# A nanobody against a stress-response A/B barrel protein

The binder covered a patch of a stress-response A/B barrel domain-containing protein made up of a loop, the neighbouring strands and the start of a helix. All structures and binding changes described here are a computational model's predictions, and none was observed experimentally.

Target sequence: MIKHIVFFKLKDRAPEKVQETVAVLRNMEGKIPQLLSIEVGADIIRSERSFDIALVTVVASLDDLQAYQVHPEHKKVIAHINEVKEVSYAVDYEI

Starting nanobody: QVQLQESGGGLVQAGGSLRLSCAASAANLPFYRMGWYRQAPGKERAAAAAAYENQVVTAADSVKGRFTISRDNAKNTVYLQMNSLKPEDTAVYYCAAILSPSLSEVYWGQGTQVTVSS

Here is the predicted structure of the unmutated complex.
């Protein structure tokens, strides 16, 4: 299984904007067969090194990771994220 | 300790049908997600279909319209109705269950072989 983790920092970091983006990410839940699990969290520390949002997902394989990334529901989410994010970073590892 | 038991696999001609069942060892345990995965020869394990506790279902594009997943929460059992089977559906089919979306732990069955001959 693959754990896919993405951190986002938003252009507008107001708590309401962060929560709007969290809701957009959570909207993938139940819609993507390759997505074994999804967890979305807003950062609570808000330090200089903090990002705003963590997306933590699990898929069964690299093939399922690819299928998730091109899924229409994921594409809708990415279109929104690209409008609001300042930067994102990702880590992928086997579990 | 959760155990998953698949049944219903076998040999079938192309265009035929099979019904798979997967029962969890603990009845009434509220699994967040129960689903079916398949592993074809030389391929990685890939999602086929999933059913959530609230009865929302999803299916991979490769099986949409042919495979129907359903779930009986009282029995902690998930079913996969496979119609219009093709040789490319030949695989070991695994049941998978998740208790909570915040946990990374996935429970897997031992698998059941489905073979579709042309």
């Amino acid at each position: 299984m693959i754990k896919h983790i993405v951190f986002f920092k938003l252009k507008d970091r107001a708590p309401e904007k962060v929560q709007e983006t969290v809701a957009v990410l959570r909207n993938m839940e139940g819609k993507i067969p390759q997505l074994l699990s999804i967890e979305v969290g807003a950062d609570i520390i808000r330090s200089e090194r903090s990002f705003d949002i963590a997306l933590v997902t699990v898929v069964a394989s690299l093939d399922d990771l690819q299928a998730y990334q091109v899924h229409p529901e994921h594409k809708k989410v990415i279109a929104h994220i690209n409008e609001v994010k300042e930067v994102s970073y990702a880590v992928d590892y086997e579990i | 300790q959760v155990q998953l038991q698949e049944s219903g696999g076998g040999l079938v001609q192309a265009g035929g049908s099979l019904r798979l069942s997967c029962a969890a060892s603990a009845a009434n345990l509220p699994f967040y997600r129960m689903g079916w995965y398949r592993q074809a020869p030389g391929k990685e394990r890939a999602a086929a279909a999933a059913a959530y506790e609230n009865q929302v279902v999803t299916a991979a594009d490769s099986v949409k319209g042919r495979f129907t997943i359903s779930r009986d929460n009282a029995k902690n059992t998930v079913y996969l109705q496979m119609n219009s089977l093709k040789p490319e559906d030949t695989a070991v089919y695994y049941c998978a269950a998740i208790l909570s979306p915040s946990l990374s732990e996935v429970y897997w069955g031992q698998g059941t072989q489905v073979t579709v001959s042309s």

Residues are numbered sequentially along each chain, without an antibody numbering scheme.

At the start, CDR1 and CDR2 met the target loop running from Glu29 to Leu35, while CDR3 lay against the target's strand residues Met1 and Leu36. The nanobody framework reached from that loop to the target's Ala60 to Asp64 stretch.

## CDR3 and CDR1 along the strands

Round 1 combined Val57Ile, Ile98Val and Ser104Ile, and the variant was predicted to bind tighter than the starting design. Binder residue 57 still only grazed target Gly30, and Val98 kept the contact with target Leu36. Where Ser104 had just brushed target Lys3, the larger, nonpolar Ile104 rested against both Lys3 and Val58. That added packing may have helped, though no change was tested alone. All three were carried forward.

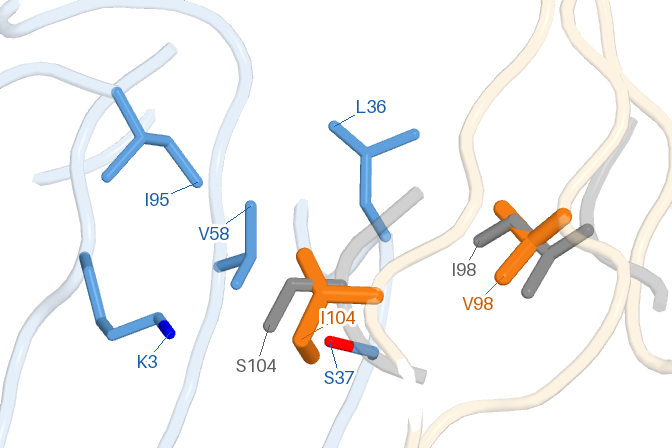
Ser104Ile and Ile98Val with target Lys3, Leu36, Ser37, Val58 and Ile95, showing old side chains in gray, new ones in orange and target residues in blue. Dashes in these pictures mark polar contacts in a single prediction; the text follows the consensus of the predictions, so the two can differ.

Round 2 introduced Tyr32His and Ile104Met, a pair computed to be favorable. The smaller His32 kept tyrosine's hydrogen bond to target Glu29 but gave up the packing, which binder Tyr52 now supplied. Met104 had no steady contact, while binder Leu103 settled against target Ser37 and Val58. Credit could not be divided between the changes, and both were kept.

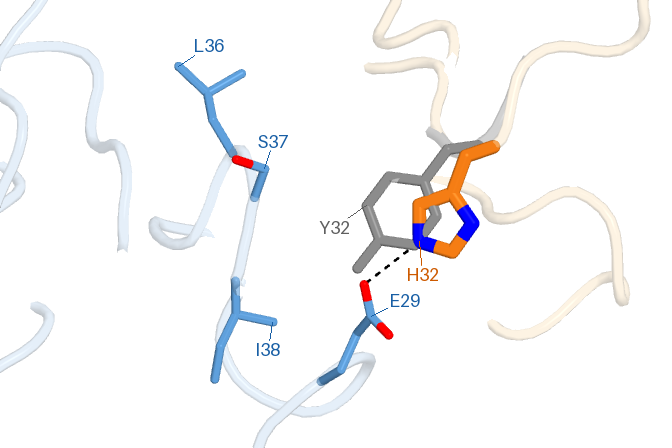
Tyr32His with target Glu29, Leu36, Ser37 and Ile38.

In round 3, Leu103Pro was predicted to enhance affinity. Leucine had touched target Ser37, Val56 and Val58, whereas proline made no lasting contact. However, binder Ser102 gained a hydrogen bond and packing with target Glu39, and Met104 reached target Val58. Proline restricts the backbone and may have shaped CDR3 to present its neighbours better. This became the best design so far.

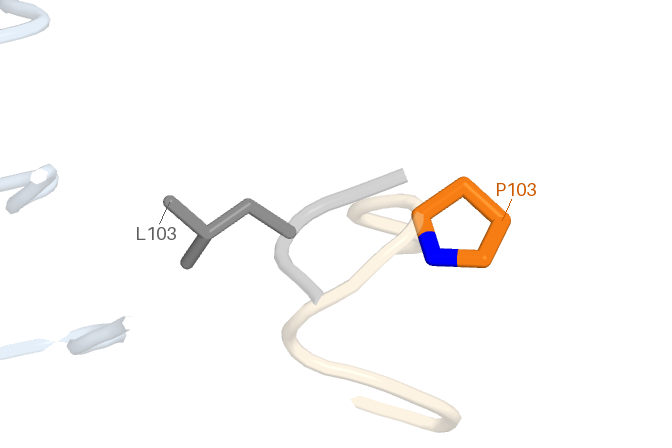
Leu103Pro, with the old binder laid onto the new pose.

Round 4 tried Ser102Pro, best thought of as a downgrade to predicted binding. Proline has no hydroxyl to bond with target Glu39 and only skimmed it. Binder Val98 also lost target Leu36, and Met104 lost target Val58. New contacts from binder Arg33 and Val106 apparently did not compensate, so serine stayed.

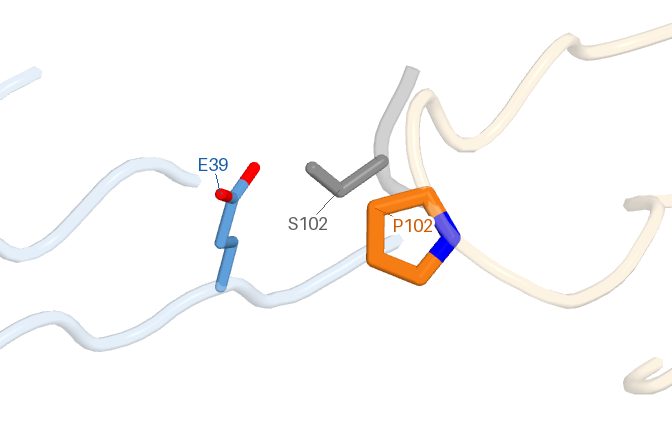
Ser102Pro with target Glu39.

## CDR1, CDR2 and the target loop

Round 5 made Arg33Lys, which was modelled as binding more weakly than the best design so far. Arginine had hydrogen-bonded to the backbone of target Pro33 and lain against Leu36. Lysine kept the Leu36 packing but bonded to the backbone of Leu35 and Leu36 instead. Positive charge alone was evidently not enough, and arginine's longer reach and flat guanidinium group may fit this site better. The change was dropped.

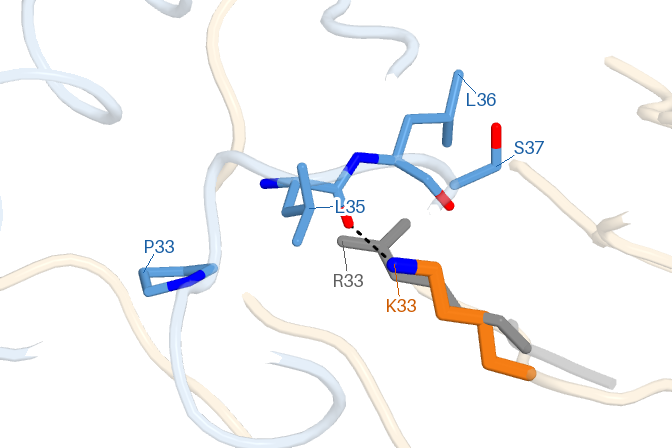
Arg33Lys with target Pro33, Leu35, Leu36 and Ser37.

Round 6 paired Ile57Thr with Ala96Ser, with essentially no predicted effect. Before and after, these binder positions only brushed target Gly30 and Leu36, respectively, so the new hydroxyls probably had little to engage. Added contacts from binder Arg33 and Thr58 brought no clear benefit, and neither change was kept.

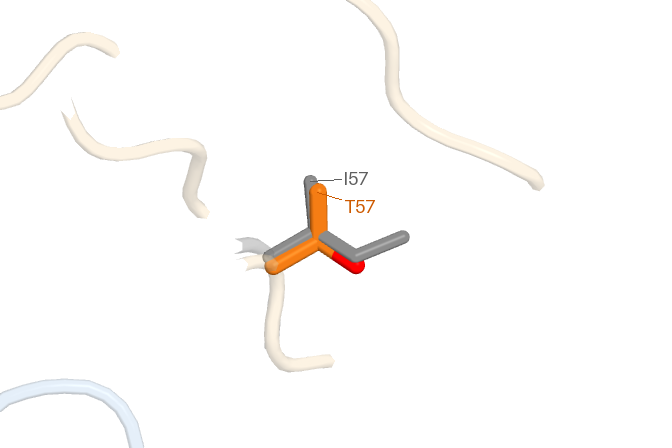
Ile57Thr, with no target residue close enough to draw.

In round 7, His32Asn, Arg33Lys and Met104Ser together were predicted to lower affinity sharply. Asn32 lost the hydrogen bond to target Glu29, and Lys33 exchanged arginine's contacts for a bond to the backbone of target Leu35. Ser104 gave up methionine's packing against target Val58 and Ile95, and the bond from binder Ser102 to target Glu39 also disappeared. Lysine alone had cost less, suggesting that the other changes added to the damage. The set was discarded.

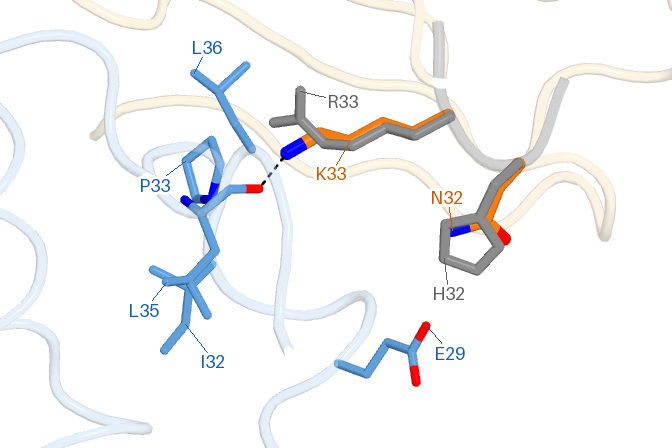
Arg33Lys and His32Asn with target Glu29, Ile32, Pro33, Leu35 and Leu36.

Round 8 combined Val56Ala and Met104Asp, a large downgrade in computed binding. The shorter Ala56 hardly reached target Gly30. Asp104 made no steady contact, plausibly because a short, charged side chain suits the nonpolar target Val58 and Ile95 poorly. Binder Ser102 also let go of target Glu39. Either change could have been responsible, and both were dropped.

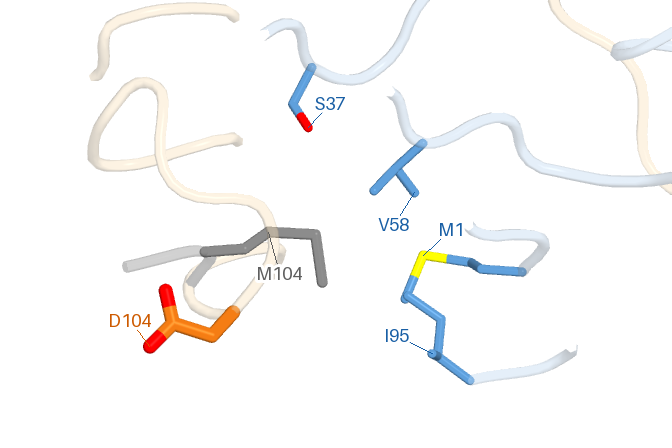
Met104Asp with target Met1, Ser37, Val58 and Ile95.

## CDR2 around Glu29 and Gly30

Round 9 restored the starting residue with Ile57Val, and the variant was expected to bind about as well as the best design so far. Both side chains merely grazed target Gly30, which suggests that this position had contributed little in round 1. Isoleucine was retained.

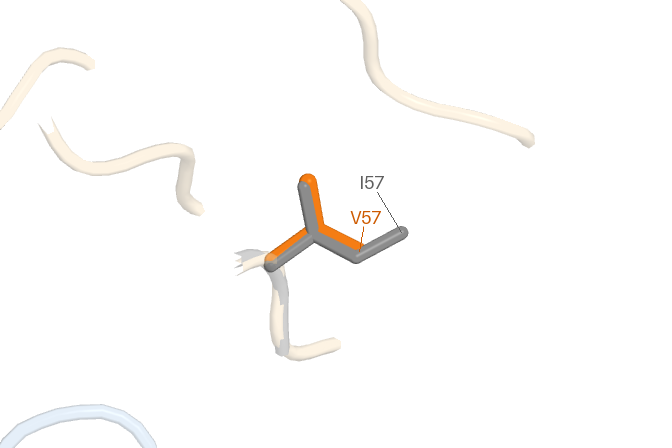
Ile57Val, with no target residue close enough to draw.

In round 10, Tyr52Leu was computed to be strongly unfavorable. Leucine still lay against target Glu29 and Gly30, and the only contact lost was between binder Glu44 and target Asp63, so the contacts do not explain the size of the drop. A flat ring may cover the surface at glycine better than a branched chain does. Tyrosine stayed.

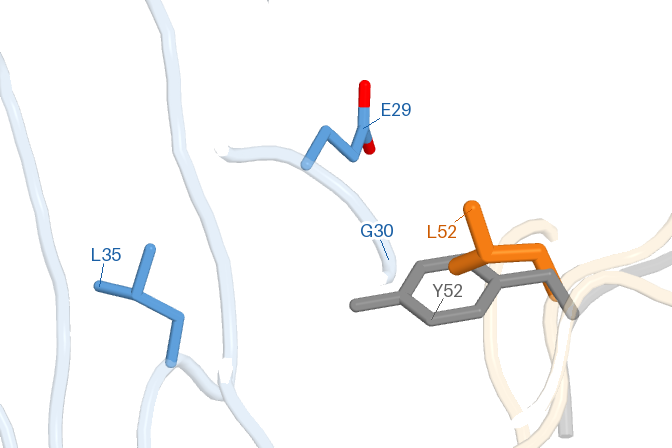
Tyr52Leu with target Glu29, Gly30 and Leu35.

Round 11 tested Ile57Thr alone, and it was predicted to preserve affinity. Threonine had the same marginal contact with target Gly30 as isoleucine, consistent with a position at the edge of the interface. It was not adopted.

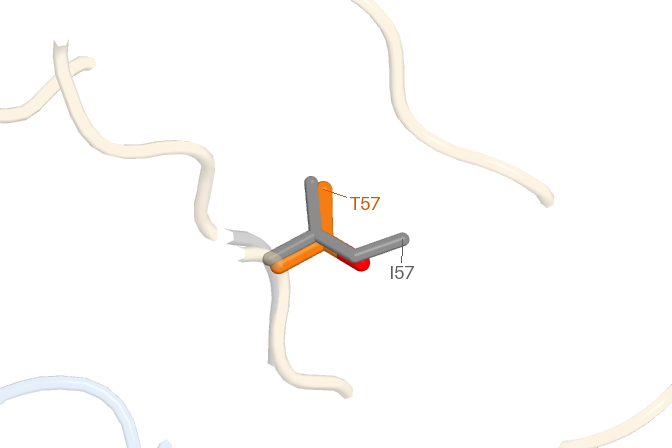
Ile57Thr on its own, with no target residue close enough to draw.

Round 12 tried Tyr52Met, which amounted to a downgrade in modelled binding. Methionine kept the contacts with target Glu29 and Gly30, but binder Val56 lost Gly30 and binder Glu44 lost target Asp63. The penalty was smaller than with leucine, perhaps because a flexible chain adapts better to the space left by the ring. The change was set aside.

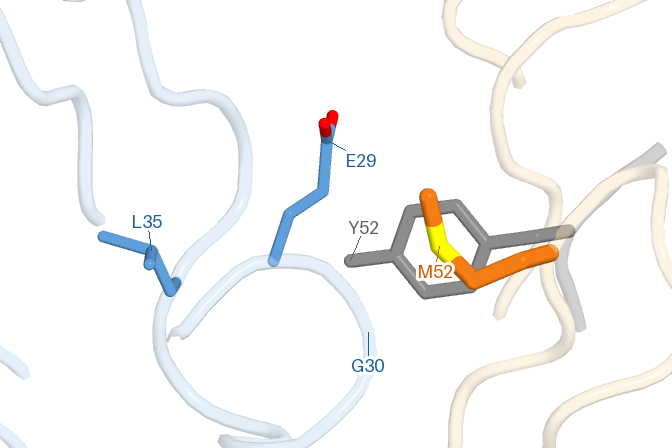
Tyr52Met with target Glu29, Gly30 and Leu35.

## Contacts across the three CDRs

Round 13 brought together Tyr52Val, Ser102His and Val106Phe, and the variant was predicted to bind far more weakly than the best design so far. The original residues had engaged target Glu29 and Gly30, Glu39, and Leu36, respectively. The variant could not be placed reliably on the target, so its contacts were unknown and no single change could be blamed. None was kept.

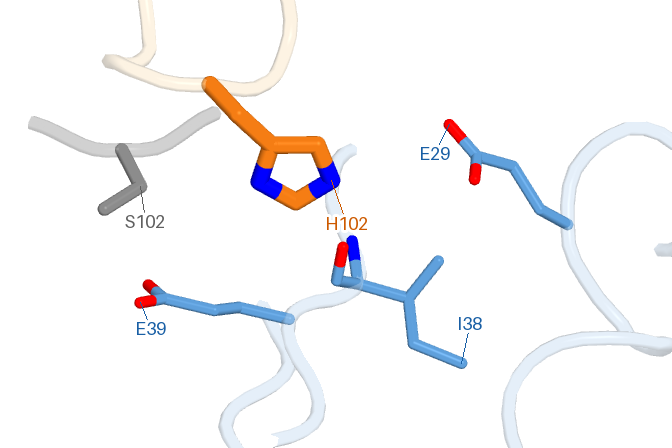
Ser102His with target Glu29, Ile38 and Glu39.

Round 14 combined Tyr52Trp, Pro101Ser and Ser102Arg, which were unfavorable in the prediction. Tryptophan covered target Gly30 but no longer Glu29, and Ser101 lost proline's light touch on target Ser37 to Glu39. Arg102 might have paired with target Glu39, yet it found no steady partner. Binder Val98 and Met104 also lost packing, hinting that CDR3 had shifted. The set was dropped.

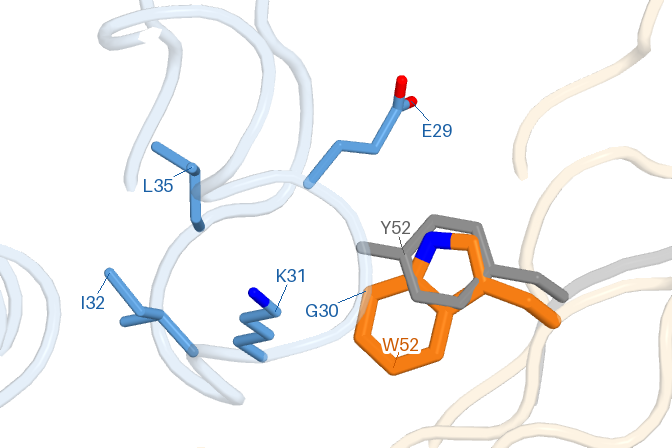
Tyr52Trp with target Glu29, Gly30, Lys31, Ile32 and Leu35.

In round 15, Arg33Leu was predicted to lower affinity greatly. No trustworthy bound arrangement emerged to compare with arginine's hold on target Pro33 and Leu36. Leucine's side chain cannot donate a hydrogen bond, which may explain why it fared worse than lysine. Arginine stayed.

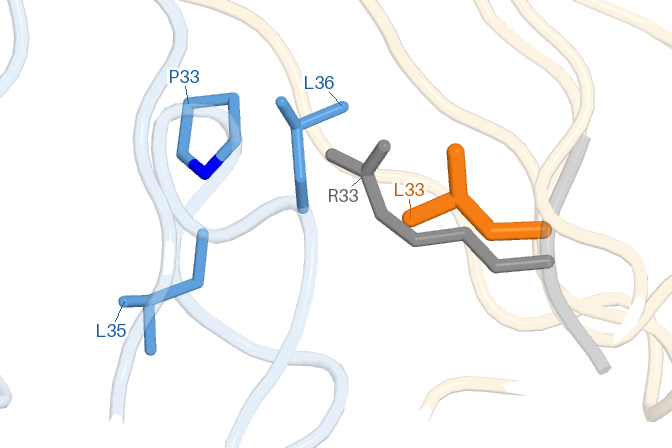
Arg33Leu with target Pro33, Leu35 and Leu36.

Round 16 made Thr58Asn, Ser102Arg and Met104Asp, together a downgrade to expected binding. Asn58 kept the contact with target Pro33 and added a hydrogen bond to the backbone of Gly30, and Asp104 formed a salt bridge with target Lys3. However, Arg102 again missed target Glu39, and methionine's packing against target Val58 and Ile95 was gone. The new polar contacts apparently did not offset these losses, and the changes were not kept.

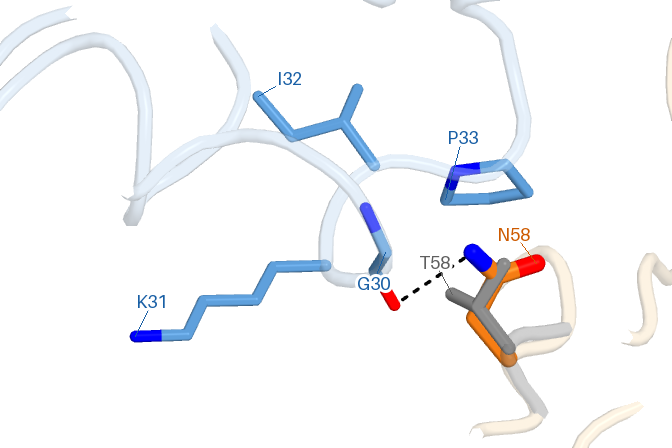
Thr58Asn with target Gly30, Lys31, Ile32 and Pro33.

## The resulting interface

The best design overall came from round 3 and differed from the start by Tyr32His, Val57Ile, Ile98Val, Leu103Pro and Ser104Met. It was predicted to bind far better than the starting nanobody, with a confidently modelled interface.

Final sequence: QVQLQESGGGLVQAGGSLRLSCAASAANLPFHRMGWYRQAPGKERAAAAAAYENQVITAADSVKGRFTISRDNAKNTVYLQMNSLKPEDTAVYYCAAVLSPSPMEVYWGQGTQVTVSS

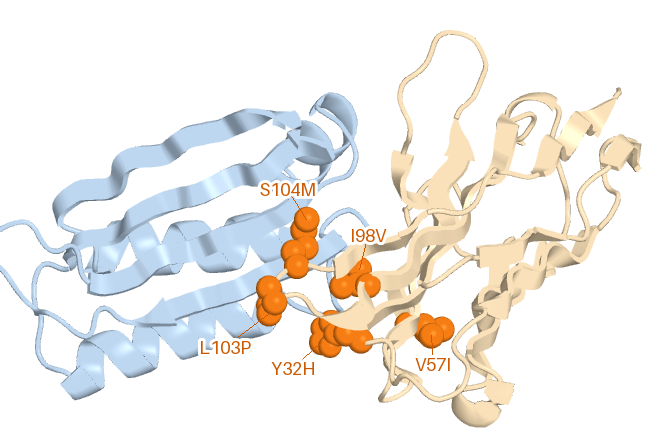
The final complex, with the target in pale blue, the binder in pale orange and side chains that differ from the start as orange spheres.

At the target loop, the predictions favored binder Arg33 bonding to the Pro33 backbone and binder Tyr52 covering Glu29 and Gly30. Histidine at binder position 32 supplied a hydrogen bond to target Glu29, while position 57 tolerated isoleucine, valine or threonine.

Along the strands, they favored a small hydroxyl at binder position 102 for target Glu39, proline at 103, and probably a nonpolar side chain at 104 for target Val58 and Ile95. Binder Val98 and Val106 gave target Leu36 nonpolar cover. Framework residues Tyr37, Glu44, Arg45, Ala47 and Trp108 completed the interface but were never varied.

The predictions argued against replacing binder Arg33, Tyr52 or Ser102, even with residues that kept similar contacts or offered a complementary charge. With less certainty, since those changes came in combinations, they also disfavored short polar or acidic side chains at binder position 104.